Redesigning an antibody Fv against a bacterial RelE/ParE family toxin

Target, a type II toxin-antitoxin system RelE/ParE family toxin: MFTIELTQSAYRHLEAFKRFDRNQILDGIKAQLSYQPLEGTKNKKWLRQNPLADWELRIDPYRIFYDVDETQQIVRILAIGIKKRHKLIIENEEVTL

Starting Fv, numbered sequentially along each chain: VH: EVQLVESGGGLVQPGGSLRLSCAASGFTFSKGVMHWVRQAPGKGLEWVASISTSEGDTSYADSVKGRFTISADTSKNTAYLQMNSLRAEDTAVYYCARNPGDSGYIAAYLAYWGQGTLVTVSS VL: DIQMTQSPSSLSASVGDRVTITCRASQSTFNSLAWYQQKPGKAPKLLIYSDSSLQSGVPSRFSGSRSGTDFTLTISSLQPEDFATYYCQQSDVMDLTITFGQGTKVEIK

Structure prediction before any mutation:
Amino acid sequence: MFTIELTQSAYRHLEAFKRFDRNQILDGIKAQLSYQPLEGTKNKKWLRQNPLADWELRIDPYRIFYDVDETQQIVRILAIGIKKRHKLIIENEEVTL
Amino acid sequence: EVQLVESGGGLVQPGGSLRLSCAASGFTFSKGVMHWVRQAPGKGLEWVASISTSEGDTSYADSVKGRFTISADTSKNTAYLQMNSLRAEDTAVYYCARNPGDSGYIAAYLAYWGQGTLVTVSS
Amino acid sequence: DIQMTQSPSSLSASVGDRVTITCRASQSTFNSLAWYQQKPGKAPKLLIYSDSSLQSGVPSRFSGSRSGTDFTLTISSLQPEDFATYYCQQSDVMDLTITFGQGTKVEIK
Repeated sequence: MFTIELTQSAYRHLEAFKRFDRNQILDGIKAQLSYQPLEGTKNKKWLRQNPLADWELRIDPYRIFYDVDETQQIVRILAIGIKKRHKLIIENEEVTL
Repeated sequence: EVQLVESGGGLVQPGGSLRLSCAASGFTFSKGVMHWVRQAPGKGLEWVASISTSEGDTSYADSVKGRFTISADTSKNTAYLQMNSLRAEDTAVYYCARNPGDSGYIAAYLAYWGQGTLVTVSS
Repeated sequence: DIQMTQSPSSLSASVGDRVTITCRASQSTFNSLAWYQQKPGKAPKLLIYSDSSLQSGVPSRFSGSRSGTDFTLTISSLQPEDFATYYCQQSDVMDLTITFGQGTKVEIK
């Protein structure tokens, strides 16, 4: 079972959402990334080289960007955004992968 | 410079009421999280309540739910703690505190503290 | 609520000693842990936030670490001004609740 760590940036990104939505995001992270975070699924995909992370978790309309330290058994949540009108928004800024 | 100043403490009988004030300066009051933390004589710290001034969200310790109400008035840069149905175990120094900057309270760490105001609940 | 068990409740040490204070959470959650120092008659002072980040103005002899549900505050070389009571504090980001440990009184031997 992997330990899940949020970076300071990920905590700051969560502040953009209301409490109910933040809790849905956090529940989904725990449910889908505690086990087999490196196994691709319809909701977990490896990303080509980009400025955010190695992996993306989809919890519609949210996008969670994470890296995995398999040696330490740690999932690091690096960024959390929302898809609005097909654009990825993080901290009120459009981000292009 | 951030300053937090509590007032409104005093002696009150069980079942009585008090309203504490926390006057704040040196930051954007309308964007932040204010907290009340109490410390009974000779005892440890106990969180009481929090309010996000931008979202209006509140949270309370179980020991005070239904009796205490936290609020804020952004026009006066002041947070309040209305304490009703007071009990002897509510006797404590009450501190107000704040997270740094104008971030939310998801990860609470209380960077700024007032000096405290004493509330004594006794017959 | 998450329960925080802080140990020891008190300790005596000499100037120059390495001091370790431990907090244990009852469960693993999405938590950020902070450490506070409080001297008699004063408000608490934030030392460490986010498990291991040193607050501005805090001497580098203070450090924090985490292993699962075990959190540690270390003072690498105790100084006379470190005589105080120390508290750990955890926030549960899902329930928006805050819990303090019971405190550790550090006395200079």

All structures here were modeled, so every effect on binding is a prediction rather than a measurement.

Step 1 made light-chain F30I/S32E/Y49H, and predicted engagement with the target faded sharply. In CDR-L1, Phe30 had rested against target Ile4, Leu6, Leu26, Ile29 and Lys30, a mostly hydrophobic patch suited to a broad ring. Ser32 and framework Tyr49 had only grazed target Tyr11 and Gln8, respectively. The variant could not be placed reliably, so its contacts were unknown.

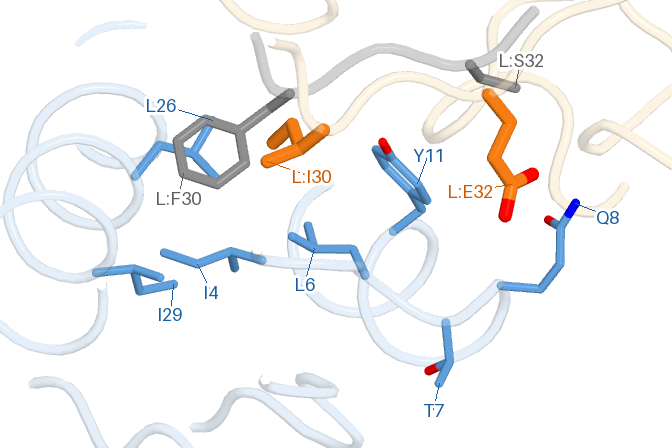
Light-chain F30I/S32E overlaid on the earlier pose near target Leu6, Tyr11 and Leu26, with old side chains gray, new ones orange and target residues blue. Dashes in these pictures mark polar contacts in a single prediction; only those that persist from model to model count as bonds in the text.

In step 2, what light-chain S32W/D95Y/L96Q did to predicted binding was weaken it. Both CDR-L3 residues had met target Arg19, Asp95 through a backbone hydrogen bond and Leu96 through packing. No dependable pose emerged. Tryptophan may have crowded target Tyr11, or the loop may have lost its fit against Arg19.

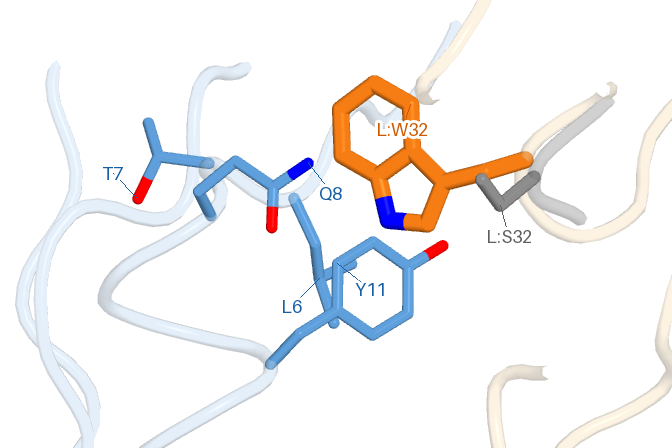
Light-chain S32W overlaid on the earlier pose near target Leu6, Gln8 and Tyr11.

Step 3 combined heavy-chain S103F/A107P with light-chain N31L/S52T, and in silico affinity improved greatly over the starting design. In CDR-H3, Pro107 lay against target Tyr11 as alanine had, while Phe103 only brushed target Gln8 and Glu15. Light-chain Leu31 gave up a backbone hydrogen bond to Tyr11, and Thr52 stayed clear of the target.

The gains appeared nearby. Heavy-chain Tyr105 and Ile106 formed backbone hydrogen bonds to target Glu15, and light-chain Phe30 formed one to Tyr11 while leaving target Lys30. Proline may have stiffened CDR-H3 in a useful shape, though no change was tested alone. This variant became the current lead, carrying all four changes forward.

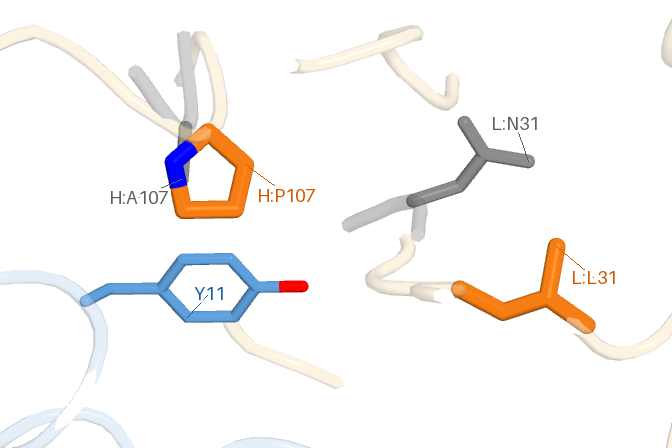
Heavy-chain A107P and light-chain N31L beside target Tyr11.

Step 4, heavy-chain T58I/Y105D/I106P, left the predicted hold on the target much looser than the current lead's, with no trustworthy pose. Tyr105 and Ile106 had both nestled against target Glu15 and Arg22, whereas Thr58 in CDR-H2 had only skimmed target Arg19. Aspartate could repel Glu15, and proline lacks the backbone NH needed to donate a hydrogen bond.

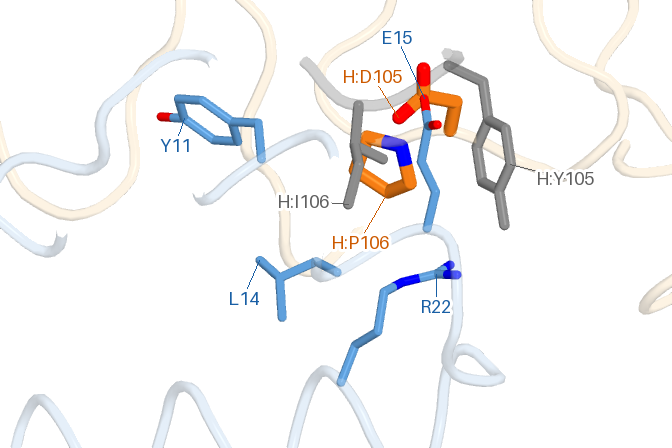
Heavy-chain Y105D/I106P near target Tyr11, Glu15 and Arg22.

In step 5, heavy-chain D57N/F103Y with light-chain D95Q severely compromised predicted affinity. Tyr103 settled against target Arg12, and Gln95 kept the backbone bond to target Arg19, but Asn57 drifted from that arginine. Light-chain Phe30 regained target Lys30 but lost its bond to target Tyr11, and light-chain Val93 also left Tyr11. Removing two negative charges near Arg19 may have contributed.

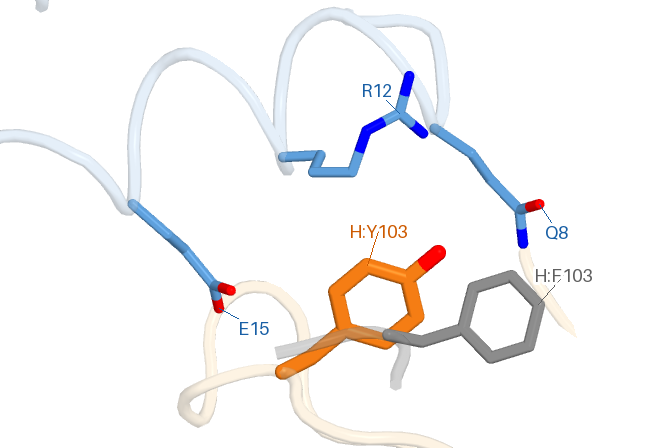
Heavy-chain F103Y near target Gln8, Arg12 and Glu15.

Step 6 paired heavy-chain F103A/G104R/P107G with light-chain D95E, and predicted engagement fell steeply. The pose shifted. Ala103 and Arg104 only skimmed target Glu15, with Arg104 also grazing target Phe17. Gly107 lost target Tyr11, and Glu95 lost target Arg19. The backbone bonds gained in step 3 all disappeared, consistent with glycine loosening a loop that proline had restrained.

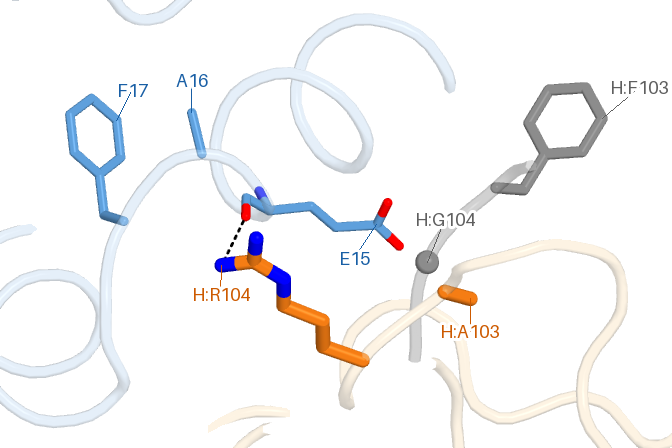
Heavy-chain F103A/G104R near target Glu15 and Phe17, with the old binder overlaid on the new pose.

In step 7, the effect of heavy-chain G104L with light-chain L31D/V93G was to weaken predicted binding greatly. Val93 in CDR-L3 had leaned on target Tyr11, while Leu31 had grazed that ring and Gly104 had grazed target Glu15. The modeled placement was unreliable. Losing valine and adding a charge plausibly made a poorer setting for Tyr11.

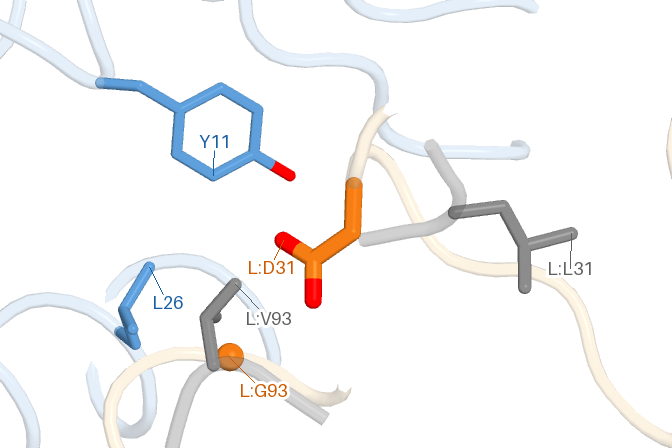
Light-chain L31D/V93G overlaid on the earlier pose near target Tyr11 and Leu26.

Step 8 introduced heavy-chain E55Y/Y105E and light-chain M94L, and in silico affinity declined relative to the current lead. The salt bridge to target Arg22 passed from Glu55 in CDR-H2 to Glu105, which lacked tyrosine's contacts with target Glu15. Leu94 still lay against target Asn23 and Leu26 but lost methionine's backbone bonds to target Arg19 and Asn23. Heavy-chain Ile106 traded Arg22 for target Tyr11, and light-chain Phe30 gained a backbone bond with target Ile4, apparently too little compensation.

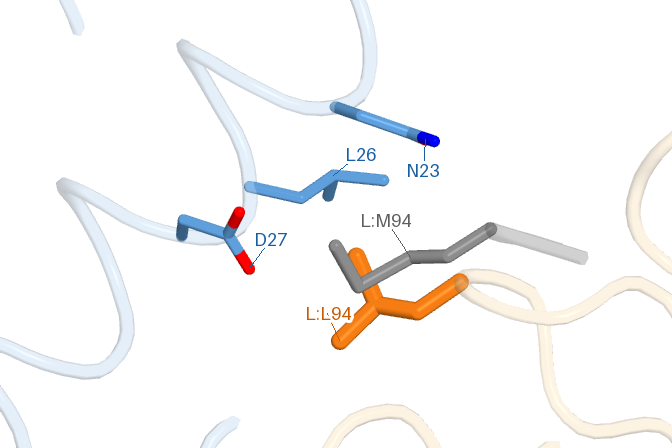
Light-chain M94L beside target Asn23, Leu26 and Asp27.

Step 9, heavy-chain S52D/G104R with light-chain D95E/I98L, left the modeled hold far looser and the pose unresolved. Neither Ser52 nor Ile98 had touched the target consistently. Arginine at 104 might have been expected to pair with target Glu15, but like step 6, this variant gave no sign of a benefit. The contacts did not explain the loss.

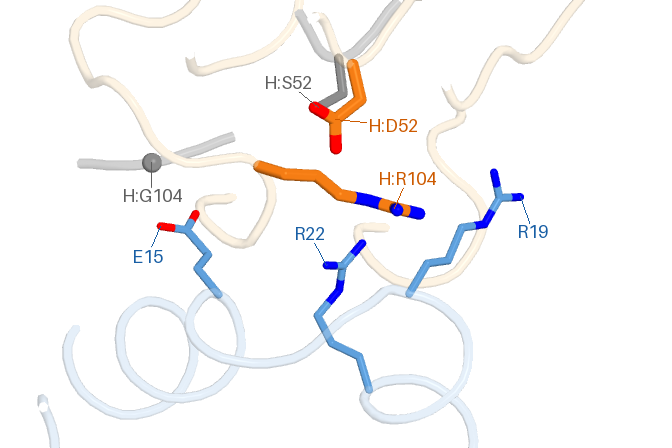
Heavy-chain S52D/G104R overlaid on the earlier pose near target Glu15, Arg19 and Arg22.

In step 10, heavy-chain Y105H/P107N with light-chain F30I/S53D compromised predicted affinity. His105 kept the backbone bond to target Glu15 but lost target Arg22, and Asn107 still met target Tyr11. Ile30 reached target Ile4 and Lys30 instead of Leu6, Leu26 and Ile29, suggesting that it covered the hydrophobic patch less well. Asp53 grazed target Gln8 as serine had. Light-chain Ser50 gained a hydrogen bond to Gln8, but light-chain Asp51 came close to the like-charged target Glu5.

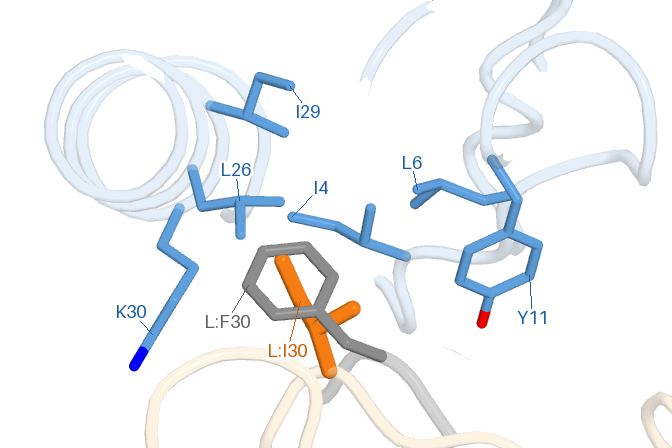
Light-chain F30I near target Ile4, Leu6, Leu26, Ile29 and Lys30.

Step 11 tried heavy-chain E55P/P107F with light-chain Y49W, and predicted engagement dropped markedly. Phe107 stayed against target Tyr11, and Trp49 made fuller contact with target Gln8. However, Pro55 gave up the salt bridge to target Arg22, and light-chain Phe30 and Met94 lost their backbone bonds to target Tyr11 and Arg19, respectively. Extra aromatic surface did not seem to repay those polar contacts.

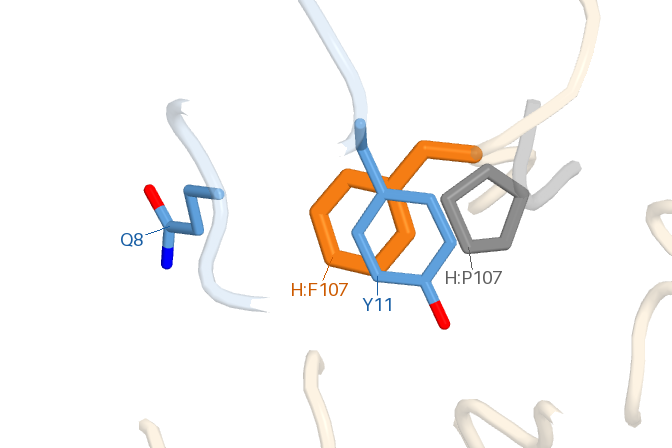
Heavy-chain P107F near target Gln8 and Tyr11.

In step 12, heavy-chain F103I/I106Y with light-chain S53N greatly weakened predicted binding. Phe103 and Ser53 had made only glancing contacts, but Ile106 had sat against target Glu15 and Arg22. No credible pose was found. Tyrosine may have been too bulky for that place on the target helix.

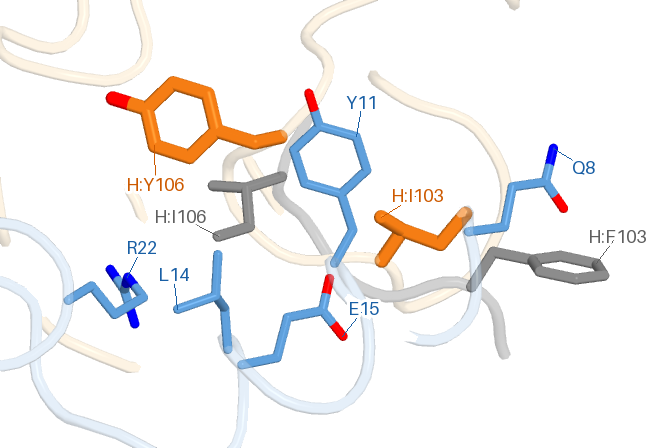
Heavy-chain F103I/I106Y near target Gln8, Tyr11, Glu15 and Arg22.

Step 13 joined heavy-chain T58V/Y105F to light-chain S28D/F30P, and in silico affinity declined far below the current lead's. Phe105 lacked the hydroxyl that probably bonded to target Arg22, and Pro30 lacked the ring that had covered target Leu6, Leu26 and Ile29. Thr58 and Ser28 had been peripheral. With the pose uncertain, neither explanation could be checked.

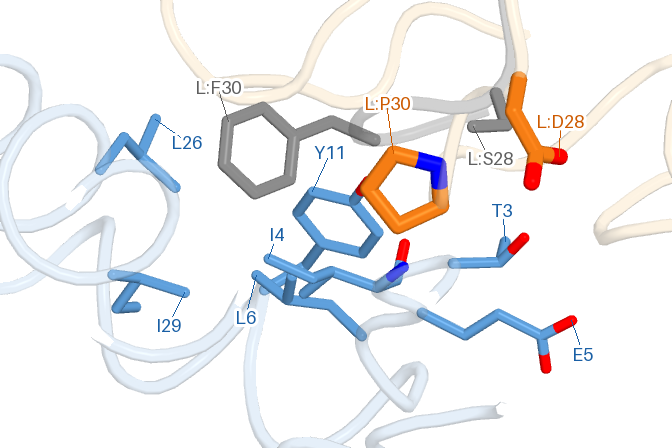
Light-chain S28D/F30P overlaid on the earlier pose near target Thr3, Ile4, Leu6 and Leu26.

Step 14, heavy-chain G104R/P107G with light-chain T52S/D95E, left the predicted hold much looser and gave no reliable pose. It shared three changes with step 6 but kept heavy-chain Phe103, so that ring was not enough to rescue them. Glycine again removed the side chain that had met target Tyr11, while Thr52 had had no lasting contact to lose.

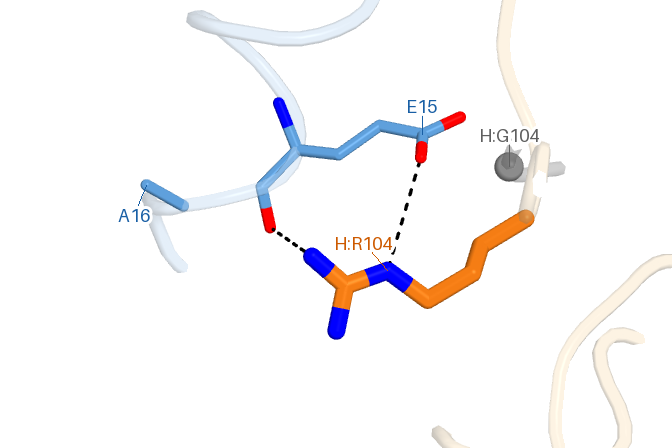
Heavy-chain G104R near target Glu15 and Ala16.

In step 15, heavy-chain P107Y with light-chain F30E/Y49H/S50H badly compromised predicted affinity. Tyr49 and Ser50 had only brushed target Gln8. The variant could not be positioned with confidence, but glutamate seemed ill suited to the hydrophobic patch under Phe30, and tyrosine lacked proline's restraint on the loop beside target Tyr11.

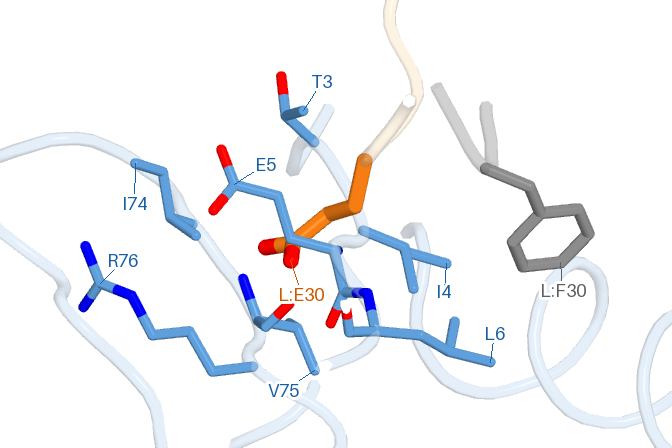
Light-chain F30E overlaid on the earlier pose near target Ile4, Glu5 and Leu6.

Step 16 combined heavy-chain G104Q with light-chain L31N/D95E, and predicted engagement intensified. Gln104 made a backbone hydrogen bond to target Glu15, which glycine had only grazed. The restored Asn31 lay against target Glu5 and hydrogen-bonded to target Tyr11 and the backbone of target Leu6, bonds that a leucine side chain cannot make. Glu95 kept the backbone bond to target Arg19, so D95E was tolerable in this setting.

Heavy-chain Ile106 moved from target Glu15 and Arg22 to Tyr11, light-chain Phe30 regained target Lys30, and light-chain Asp51 came unfavorably near Glu5. The new hydrogen bonds plausibly outweighed the costs, though credit could not be divided among the changes. This variant became the current lead.

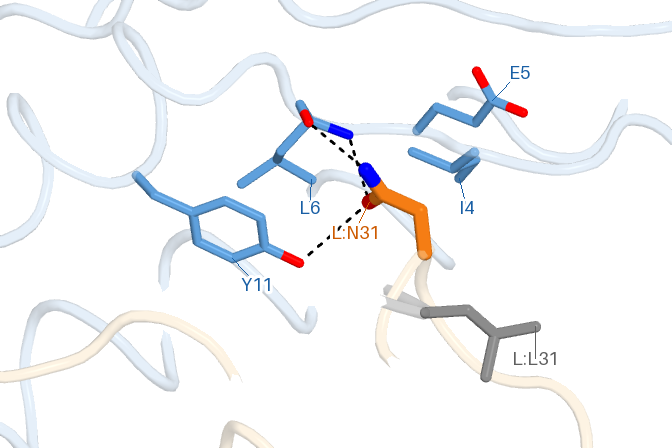
Light-chain L31N beside target Ile4, Glu5, Leu6 and Tyr11.

The step 16 design was the best overall, with a confidently modeled interface and far better predicted binding than the start. It carried heavy-chain S103F/G104Q/A107P and light-chain S52T/D95E.

Final Fv: VH: EVQLVESGGGLVQPGGSLRLSCAASGFTFSKGVMHWVRQAPGKGLEWVASISTSEGDTSYADSVKGRFTISADTSKNTAYLQMNSLRAEDTAVYYCARNPGDFQYIPAYLAYWGQGTLVTVSS VL: DIQMTQSPSSLSASVGDRVTITCRASQSTFNSLAWYQQKPGKAPKLLIYSDTSLQSGVPSRFSGSRSGTDFTLTISSLQPEDFATYYCQQSDVMELTITFGQGTKVEIK

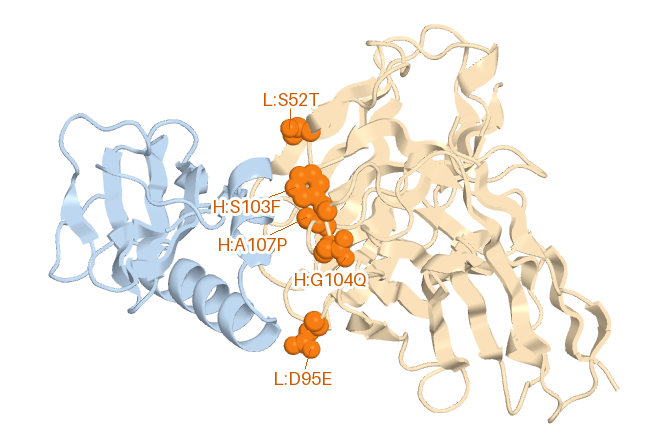
The final complex, with the target pale blue, the binder pale orange and side chains that differ from the start as orange spheres.

The predictions favored a binder that covered the target's helical face and the neighboring strand. On the heavy chain, that meant compact, nonpolar Ile106 and Pro107 against target Tyr11, Gln104 and Tyr105 offering backbone bonds to target Glu15, and the Tyr105 ring against target Arg22. Target Arg12 took a salt bridge from Asp102 and packing from Phe103.

On the light chain, they favored aromatic Phe30 over target Ile4, Leu6 and Leu26, with a small hydrogen-bonding Asn31 beside it. Met94 covered target Asn23, Leu26 and Asp27, while an acidic residue at 95 and Leu96 met target Arg19.

The predictions disfavored variants that replaced light-chain Phe30 or heavy-chain Tyr105, Ile106 or Pro107, put arginine or leucine at heavy-chain 104, or removed negative charge near target Arg19 and Arg22. Every step bundled several changes, so these remained tendencies rather than isolated effects.